Side-chain swaps in a minibinder against subtilisin inhibitor 1

The binder covers a patch of subtilisin inhibitor 1, a protein from the grass family (Poaceae), where a helix bearing aromatic side chains lies beside the edge of a strand. All structures and outcomes here are computed predictions, and none comes from an experiment.

Target sequence: MVMIDDDLKTSWPEVVGMDLFWAAAKIHSDRPDVLVEVHKVGDNSDPGYDPKRVRMFVDKDGIVAQTPVIG

Starting binder, 76 residues: SIRTAVAVAVEALRKAIDSDAKVESAAEFHINLFSQVFSVEEIREIIEEMREKALREGIPRDKVERFYQLLKEAFQ

Backbone model:
Amino acid sequence: MVMIDDDLKTSWPEVVGMDLFWAAAKIHSDRPDVLVEVHKVGDNSDPGYDPKRVRMFVDKDGIVAQTPVIG
Amino acid sequence: SIRTAVAVAVEALRKAIDSDAKVESAAEFHINLFSQVFSVEEIREIIEEMREKALREGIPRDKVERFYQLLKEAFQ
């Protein structure tokens, strides 16, 4: 099956365990149209959905702890 | 780390140039990211180190200076 370009990447499971800067670089490379919102694990985040936002949760060492996804 | 942030930002600038993408887009991405992670003092250090590294690696001066100016204006 050939994927149509409308199936944009929305999830980055491959960056879990990476340093946040290299993870952000991968996200930017795959989706230049989005911005990354950085959260520490356990921090509150506002509800809502933004198709141009990727929320990235990092531990105290700046390592990505959860799969970053669009929203 | 500051060293990692510098390396990643220079690589992003290189990729933007290679793809004929606007330097402003790469700048916007990094302004947004750095503001969430670093103090203004740390960001000022990153900006200077990025400029030096990018020039040393042969990225065209006009692109480096444009990128540098955008980041410097955001964090002055």

In the starting model, binder T4, A5 and V8 on helix 1, L33, F34 and V37 on helix 2, and loop residue F38 gather around target F21. Binder F29 lies against target A24, H28 and V36, while binder N32 and Q36 follow the target strand from L35 to V38. Each variant is made from the parent, the best design so far, and compared with it.

1. What does N32D+L33F do on binder helix 2? Result: The variant scores about level with the parent, which stays. D32 still touches target L35 but loses the hydrogen bond to the backbone of target V36. F33 keeps leucine's contacts with target F21 and A24 and also reaches L20, V36, V38 and M56. Extra packing may offset the lost bond, though neither swap is tested alone.

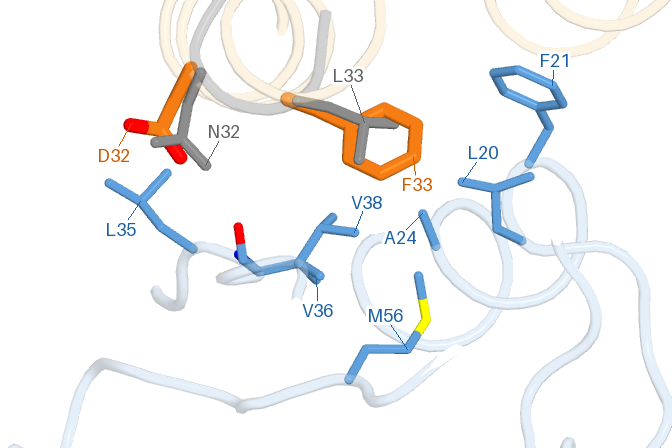
N32D+L33F near target F21, A24, L35 and V36, with old side chains gray, new ones orange and target residues blue. Only one of the repeated predictions is pictured each time, with dashes for its possible hydrogen bonds; only those that persist from model to model count as bonds in the text.

2. How does L33H compare with the parent? Result: It scores far below and is dropped. Leucine rests against target F21 and A24, whereas the histidine variant has no reliably predicted placement. A polar ring probably suits this nonpolar surface poorly.

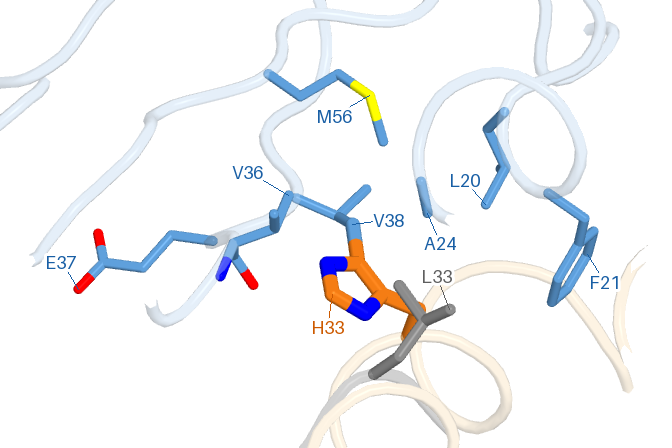
L33H beside target L20, F21, A24 and V36.

3. What about a positive charge at the same position, L33K? Result: This swap is expected to hurt greatly, so leucine stays. The binding geometry becomes uncertain. Taking leucine's place against target F21 and A24 would likely strip water from the lysine's charge with little in return.

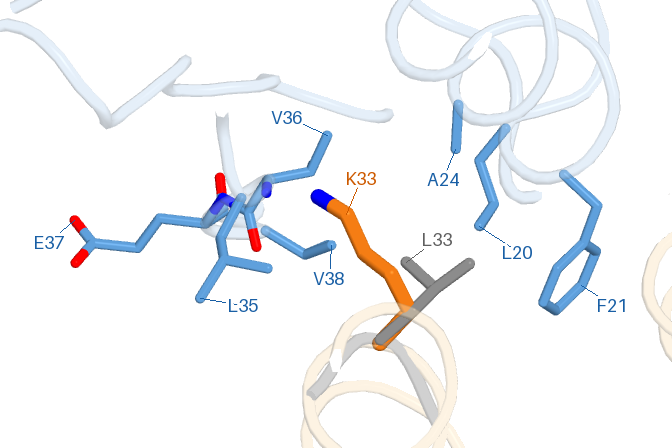
L33K laid onto the parent's pose, near target F21, A24, V36 and V38.

4. How does Q36I, farther along binder helix 2, fare? Result: It falls far below the parent and is discarded. Glutamine hydrogen-bonds to the backbone of target V36 and V38 and lies against E37 and V38. With isoleucine, no dependable complex emerges, plausibly because a hydrocarbon side chain cannot make those bonds.

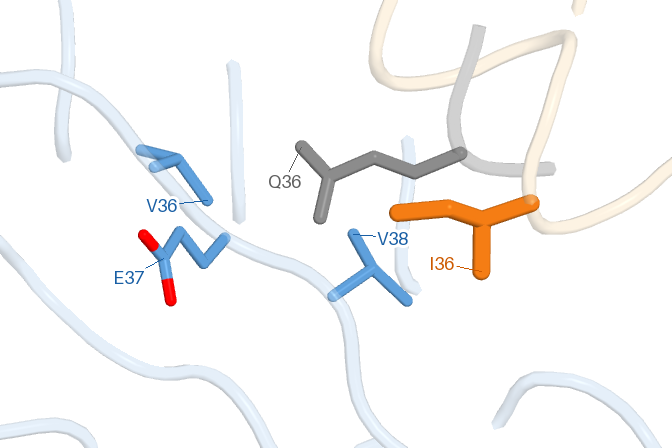
Q36I opposite target V36, E37 and V38.

5. On binder helix 1, what follows from A5L? Result: The variant scores below the parent, and alanine is kept. Both side chains touch target F21. With leucine, binder V37 gains target L20, but binder T4, F29 and N32 lose their packing against target F21, V36 and L35, respectively. The added bulk seems to shift the binder on the patch.

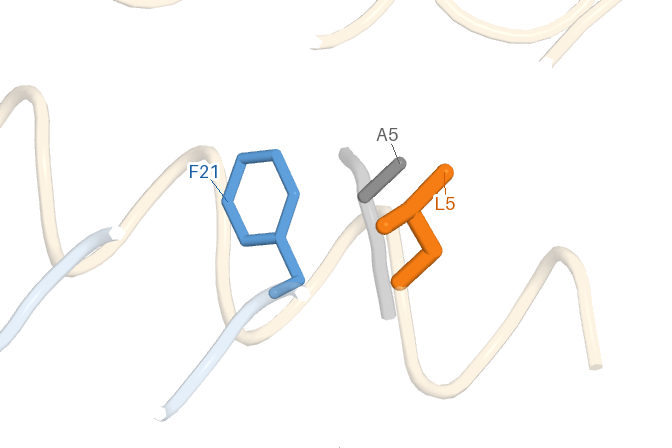
A5L next to target F21.

6. Does S1L, at the binder's N-terminus, make a difference? Result: The ranking is essentially unchanged, and the parent stays. Serine only grazes target F21, while leucine settles against it. A contact from a potentially mobile chain end may be worth little.

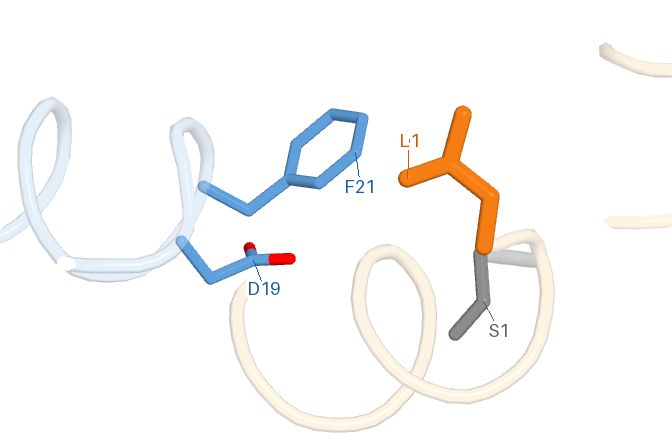
S1L with target D19 and F21.

7. What happens with F29N+V37F, both on binder helix 2? Result: The pair is expected to hurt and is not kept. N29 retains target H28 and hydrogen-bonds to the backbone of target P32, but gives up phenylalanine's contacts with A24 and V36. F37 keeps target F21 and trades V38 for L20, and binder Q36 also stops packing against target V38. Lost strand packing may explain the drop, but the blame cannot be assigned to either swap.

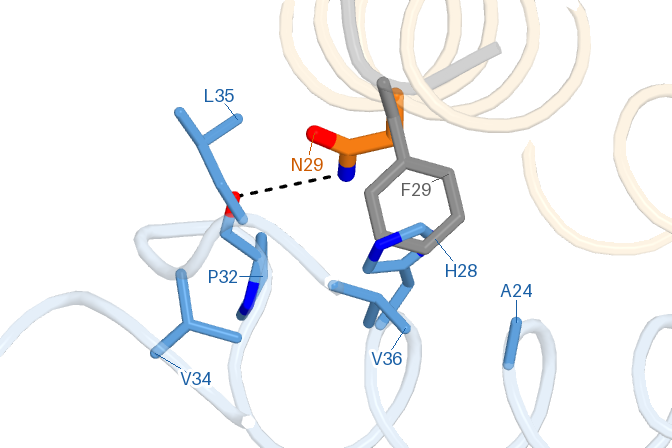
F29N among target A24, H28, P32 and V36.

8. Where does V37D rank? Result: It scores far below the parent, so valine remains. Valine sits against target F21 and V38, and the aspartate variant cannot be placed with confidence. A carboxylate is probably costly to bury between these hydrophobic side chains.

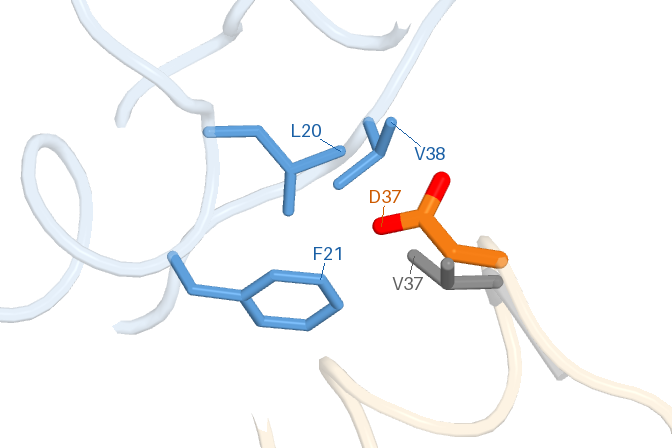
V37D laid onto the parent's pose, beside target L20, F21 and V38.

9. What is the effect of Q36R, facing the target strand? Result: It is expected to hurt, and glutamine stays. Arginine touches target E37 and forms a salt bridge with it, but loses the packing on V38 and the backbone hydrogen bonds to V36 and V38. The charge pair apparently makes up for only part of that loss.

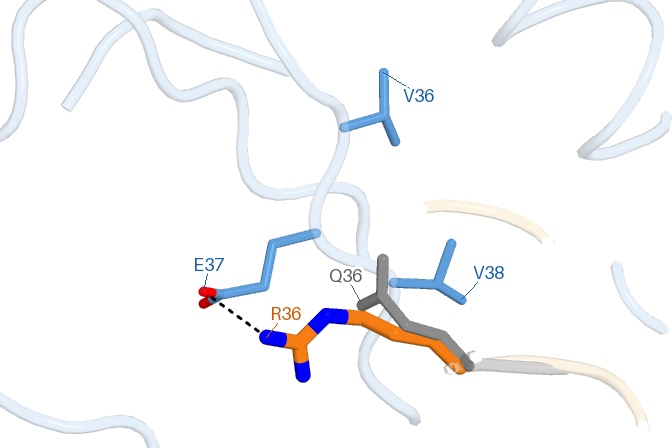
Q36R alongside target V36, E37 and V38.

10. How does A26N+F29H, on binder helix 2, turn out? Result: It scores above the parent and becomes the new parent. Binder position 26 only brushes target H28, before and after. H29 keeps phenylalanine's contacts with target A24 and H28 but not V36. Elsewhere, binder S25 gains a hydrogen bond to target H28, and binder V37 loses target F21. A smaller, more polar ring may let this end of the helix settle against H28, although this variant alone cannot separate the swaps.

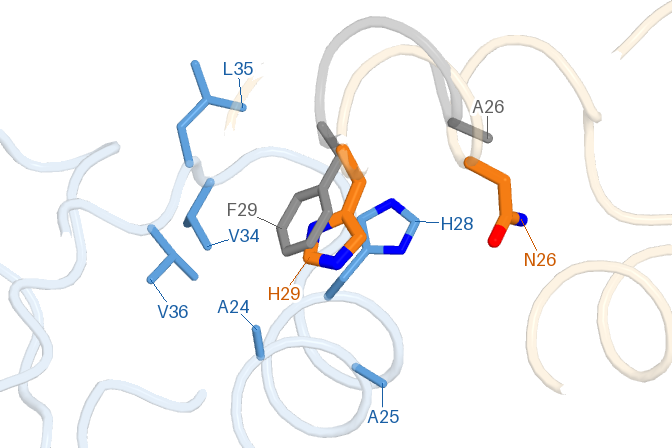
A26N+F29H near target A24, A25, H28 and V36.

11. What does A5M do on helix 1 of this parent? Result: The swap is expected to hurt and is set aside. Methionine touches target F21 as alanine does, but the hydrogen bond from binder S25 to target H28 disappears. As with leucine, a larger residue here seems to disturb distant contacts.

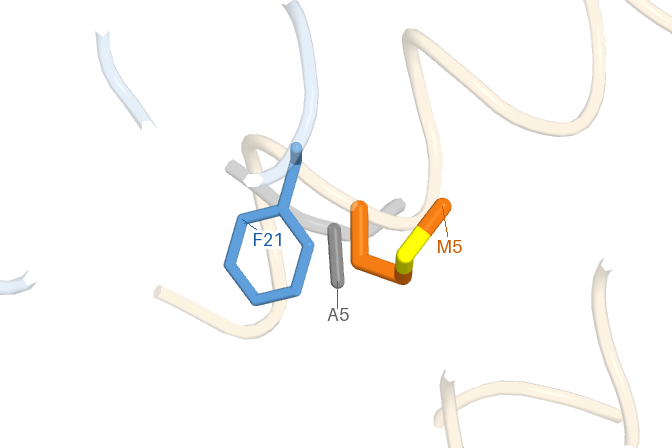
A5M beside target F21.

12. And A5I, with a side chain branched next to the backbone? Result: It lands far below the parent, which keeps alanine. Alanine's contact with target F21 gives way to a model too uncertain to read. Isoleucine may have less freedom than leucine or methionine to turn its bulk away from the ring.

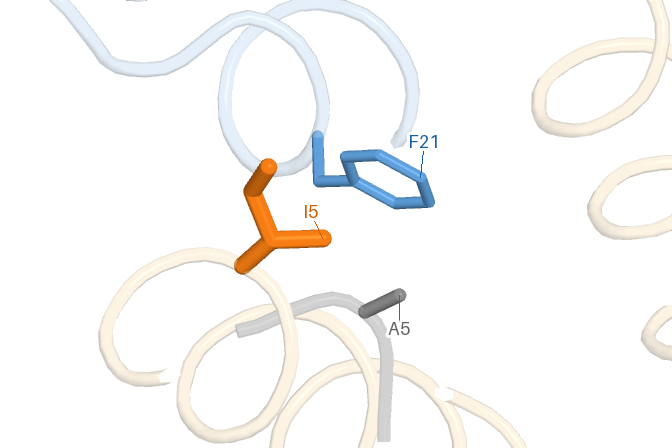
A5I with target F21.

13. What comes of L33I, which exchanges one isomer for another on binder helix 2? Result: It is expected to help and is carried forward. In the parent, leucine touches target L20, F21 and A24. Isoleucine keeps F21 and A24 and trades L20 for V36 on the target strand, while binder V37 regains target F21. Since both residues are similar in size and hydrophobicity, the gain probably reflects a shape that better bridges the target's helix and strand.

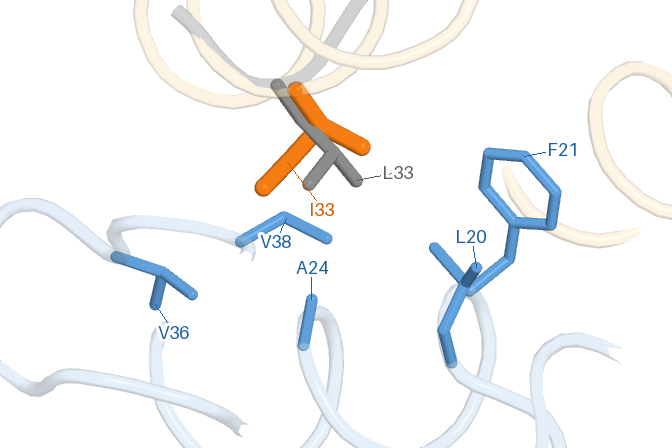
L33I among target L20, F21, A24 and V36.

14. How does T4I+V8M, on binder helix 1, compare? Result: The variant scores far below the parent and is dropped. I4 keeps target F21 and adds D19, M8 keeps target F21 and W22 and adds A25, and binder V37 gains target V38. These added contacts do not explain the fall, and either swap could be responsible.

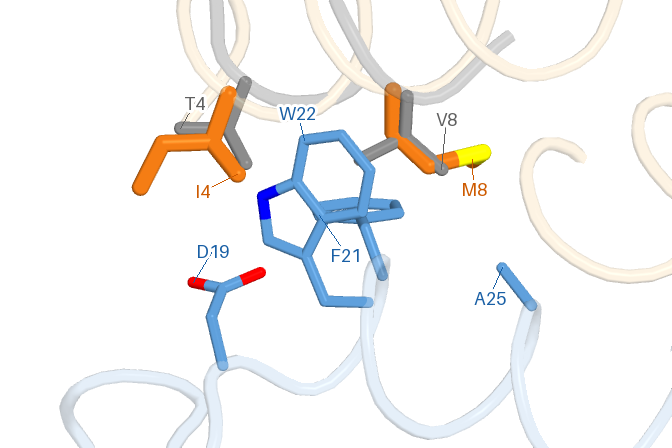
T4I+V8M near target D19, F21, W22 and A25.

15. What does Q36L do at the target's strand edge? Result: It is expected to hurt badly, so the parent stands. No trustworthy pose is found. Like isoleucine, leucine cannot reproduce glutamine's hydrogen bonds to the backbone of target V36 and V38, which strengthens the inference that they anchor the binder.

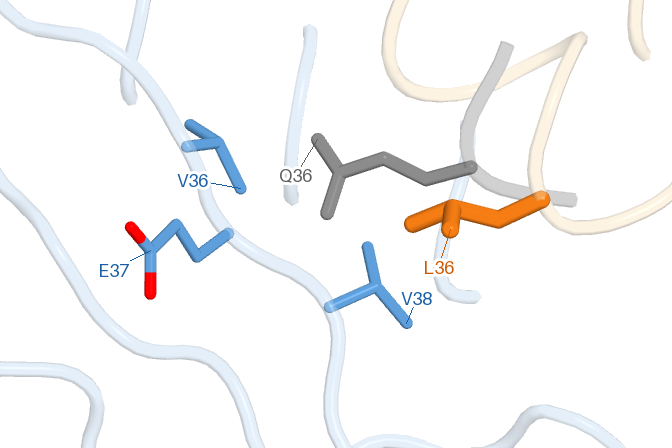
Q36L facing target V36, E37 and V38.

16. How does H29M fare on binder helix 2? Result: Methionine scores far below histidine and is rejected. It keeps the contact with target H28 but moves from A24 to A25. A flexible chain may be a poor substitute for a compact ring, though so small a contact change hardly accounts for the size of the drop.

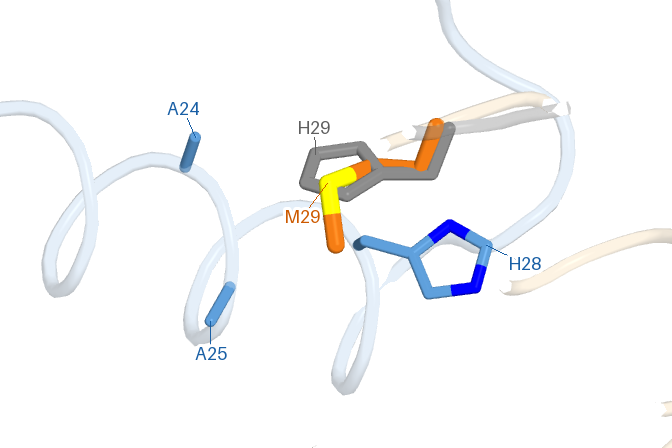
H29M beside target A24, A25 and H28.

17. What about E11Y+N32E, one swap on each of binder helices 1 and 2? Result: Together they are expected to hurt severely, and neither is kept. Y11 touches target W22 as glutamate does, and E32 preserves asparagine's contact with target L35 and hydrogen bond to the V36 backbone. Binder H29 shifts from target A24 to P32, binder I33 gains target H28, and binder S25 loses its bond to H28. Helix 2 appears to sit differently, but which swap moves it is unresolved.

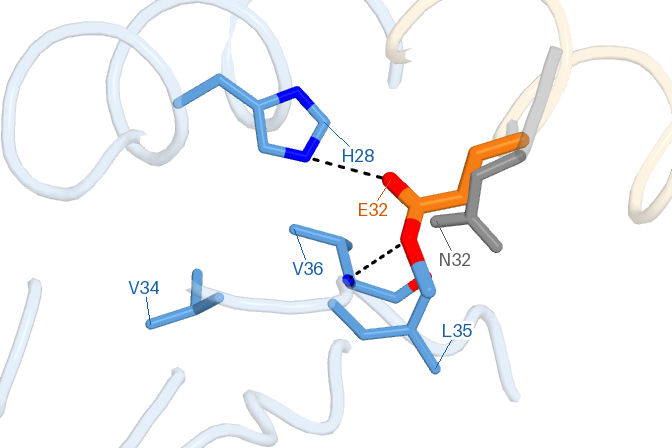
N32E with target H28, V34, L35 and V36.

18. Where does H29Y, with its larger ring, rank? Result: It scores far below the parent, and histidine remains. Tyrosine keeps target A24 and H28, adds A25, and hydrogen-bonds to the backbone of A24 and A25. However, binder S25 loses its bond to target H28. The longer side chain may hold this end of helix 2 out of position despite its own new contacts.

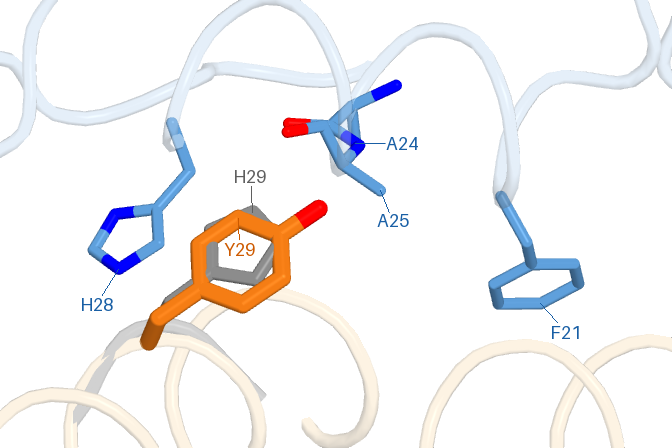
H29Y near target F21, A24, A25 and H28.

19. What happens when N26A restores the starting residue on binder helix 2? Result: The variant scores above the parent and replaces it. Either residue barely reaches target H28, so the contacts offer no explanation, but alanine's greater preference for helices might. The result also suggests that F29H supplies the gain in variant 10.

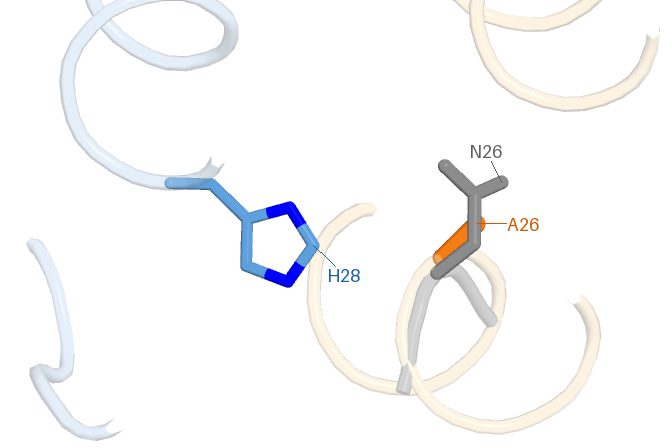
N26A next to target H28.

The best design overall is variant 19, which differs from the start by F29H+L33I. It scores far above the starting binder, and its interface is predicted with confidence.

Final sequence: SIRTAVAVAVEALRKAIDSDAKVESAAEHHINIFSQVFSVEEIREIIEEMREKALREGIPRDKVERFYQLLKEAFQ

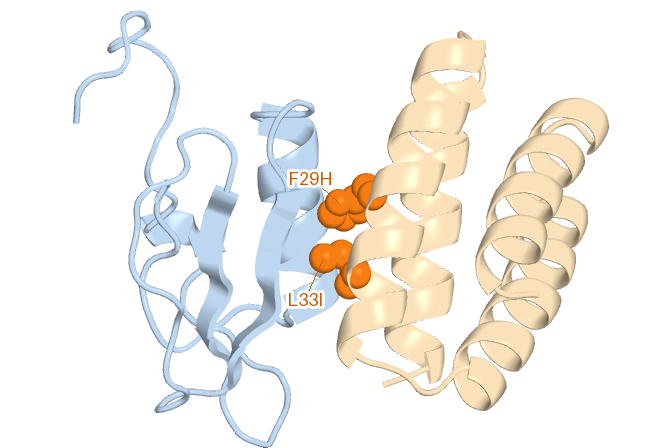
The whole final complex, with the target pale blue, the binder pale orange and the side chains changed by F29H+L33I as orange spheres.

Against this target, the predictions favor a close, largely nonpolar fit around target F21, formed by binder T4, A5, V8, I33, V37 and F38, with binder V8 and E11 against target W22. Binder position 5 is best kept small. Position 33 favors a hydrophobic side chain, with isoleucine ahead of leucine, and position 37 favors valine over aspartate.

Along the target strand, the predictions favor glutamine at binder position 36, bonded to the backbone of target V36 and V38. Binder N32 also bonds to that strand, though its replacements are tested only in pairs. Beside target A24 and H28, they favor histidine at binder position 29, with binder S25 hydrogen-bonded to H28.

The swaps to avoid are bulk at binder position 5, histidine or lysine at 33, a negative charge at 37, aliphatic residues or arginine at 36, and methionine or tyrosine at 29. Extra contacts alone are a poor guide to predicted binding, which appears to depend more on side-chain shape and on keeping the hydrogen bonds to the target's strand and H28.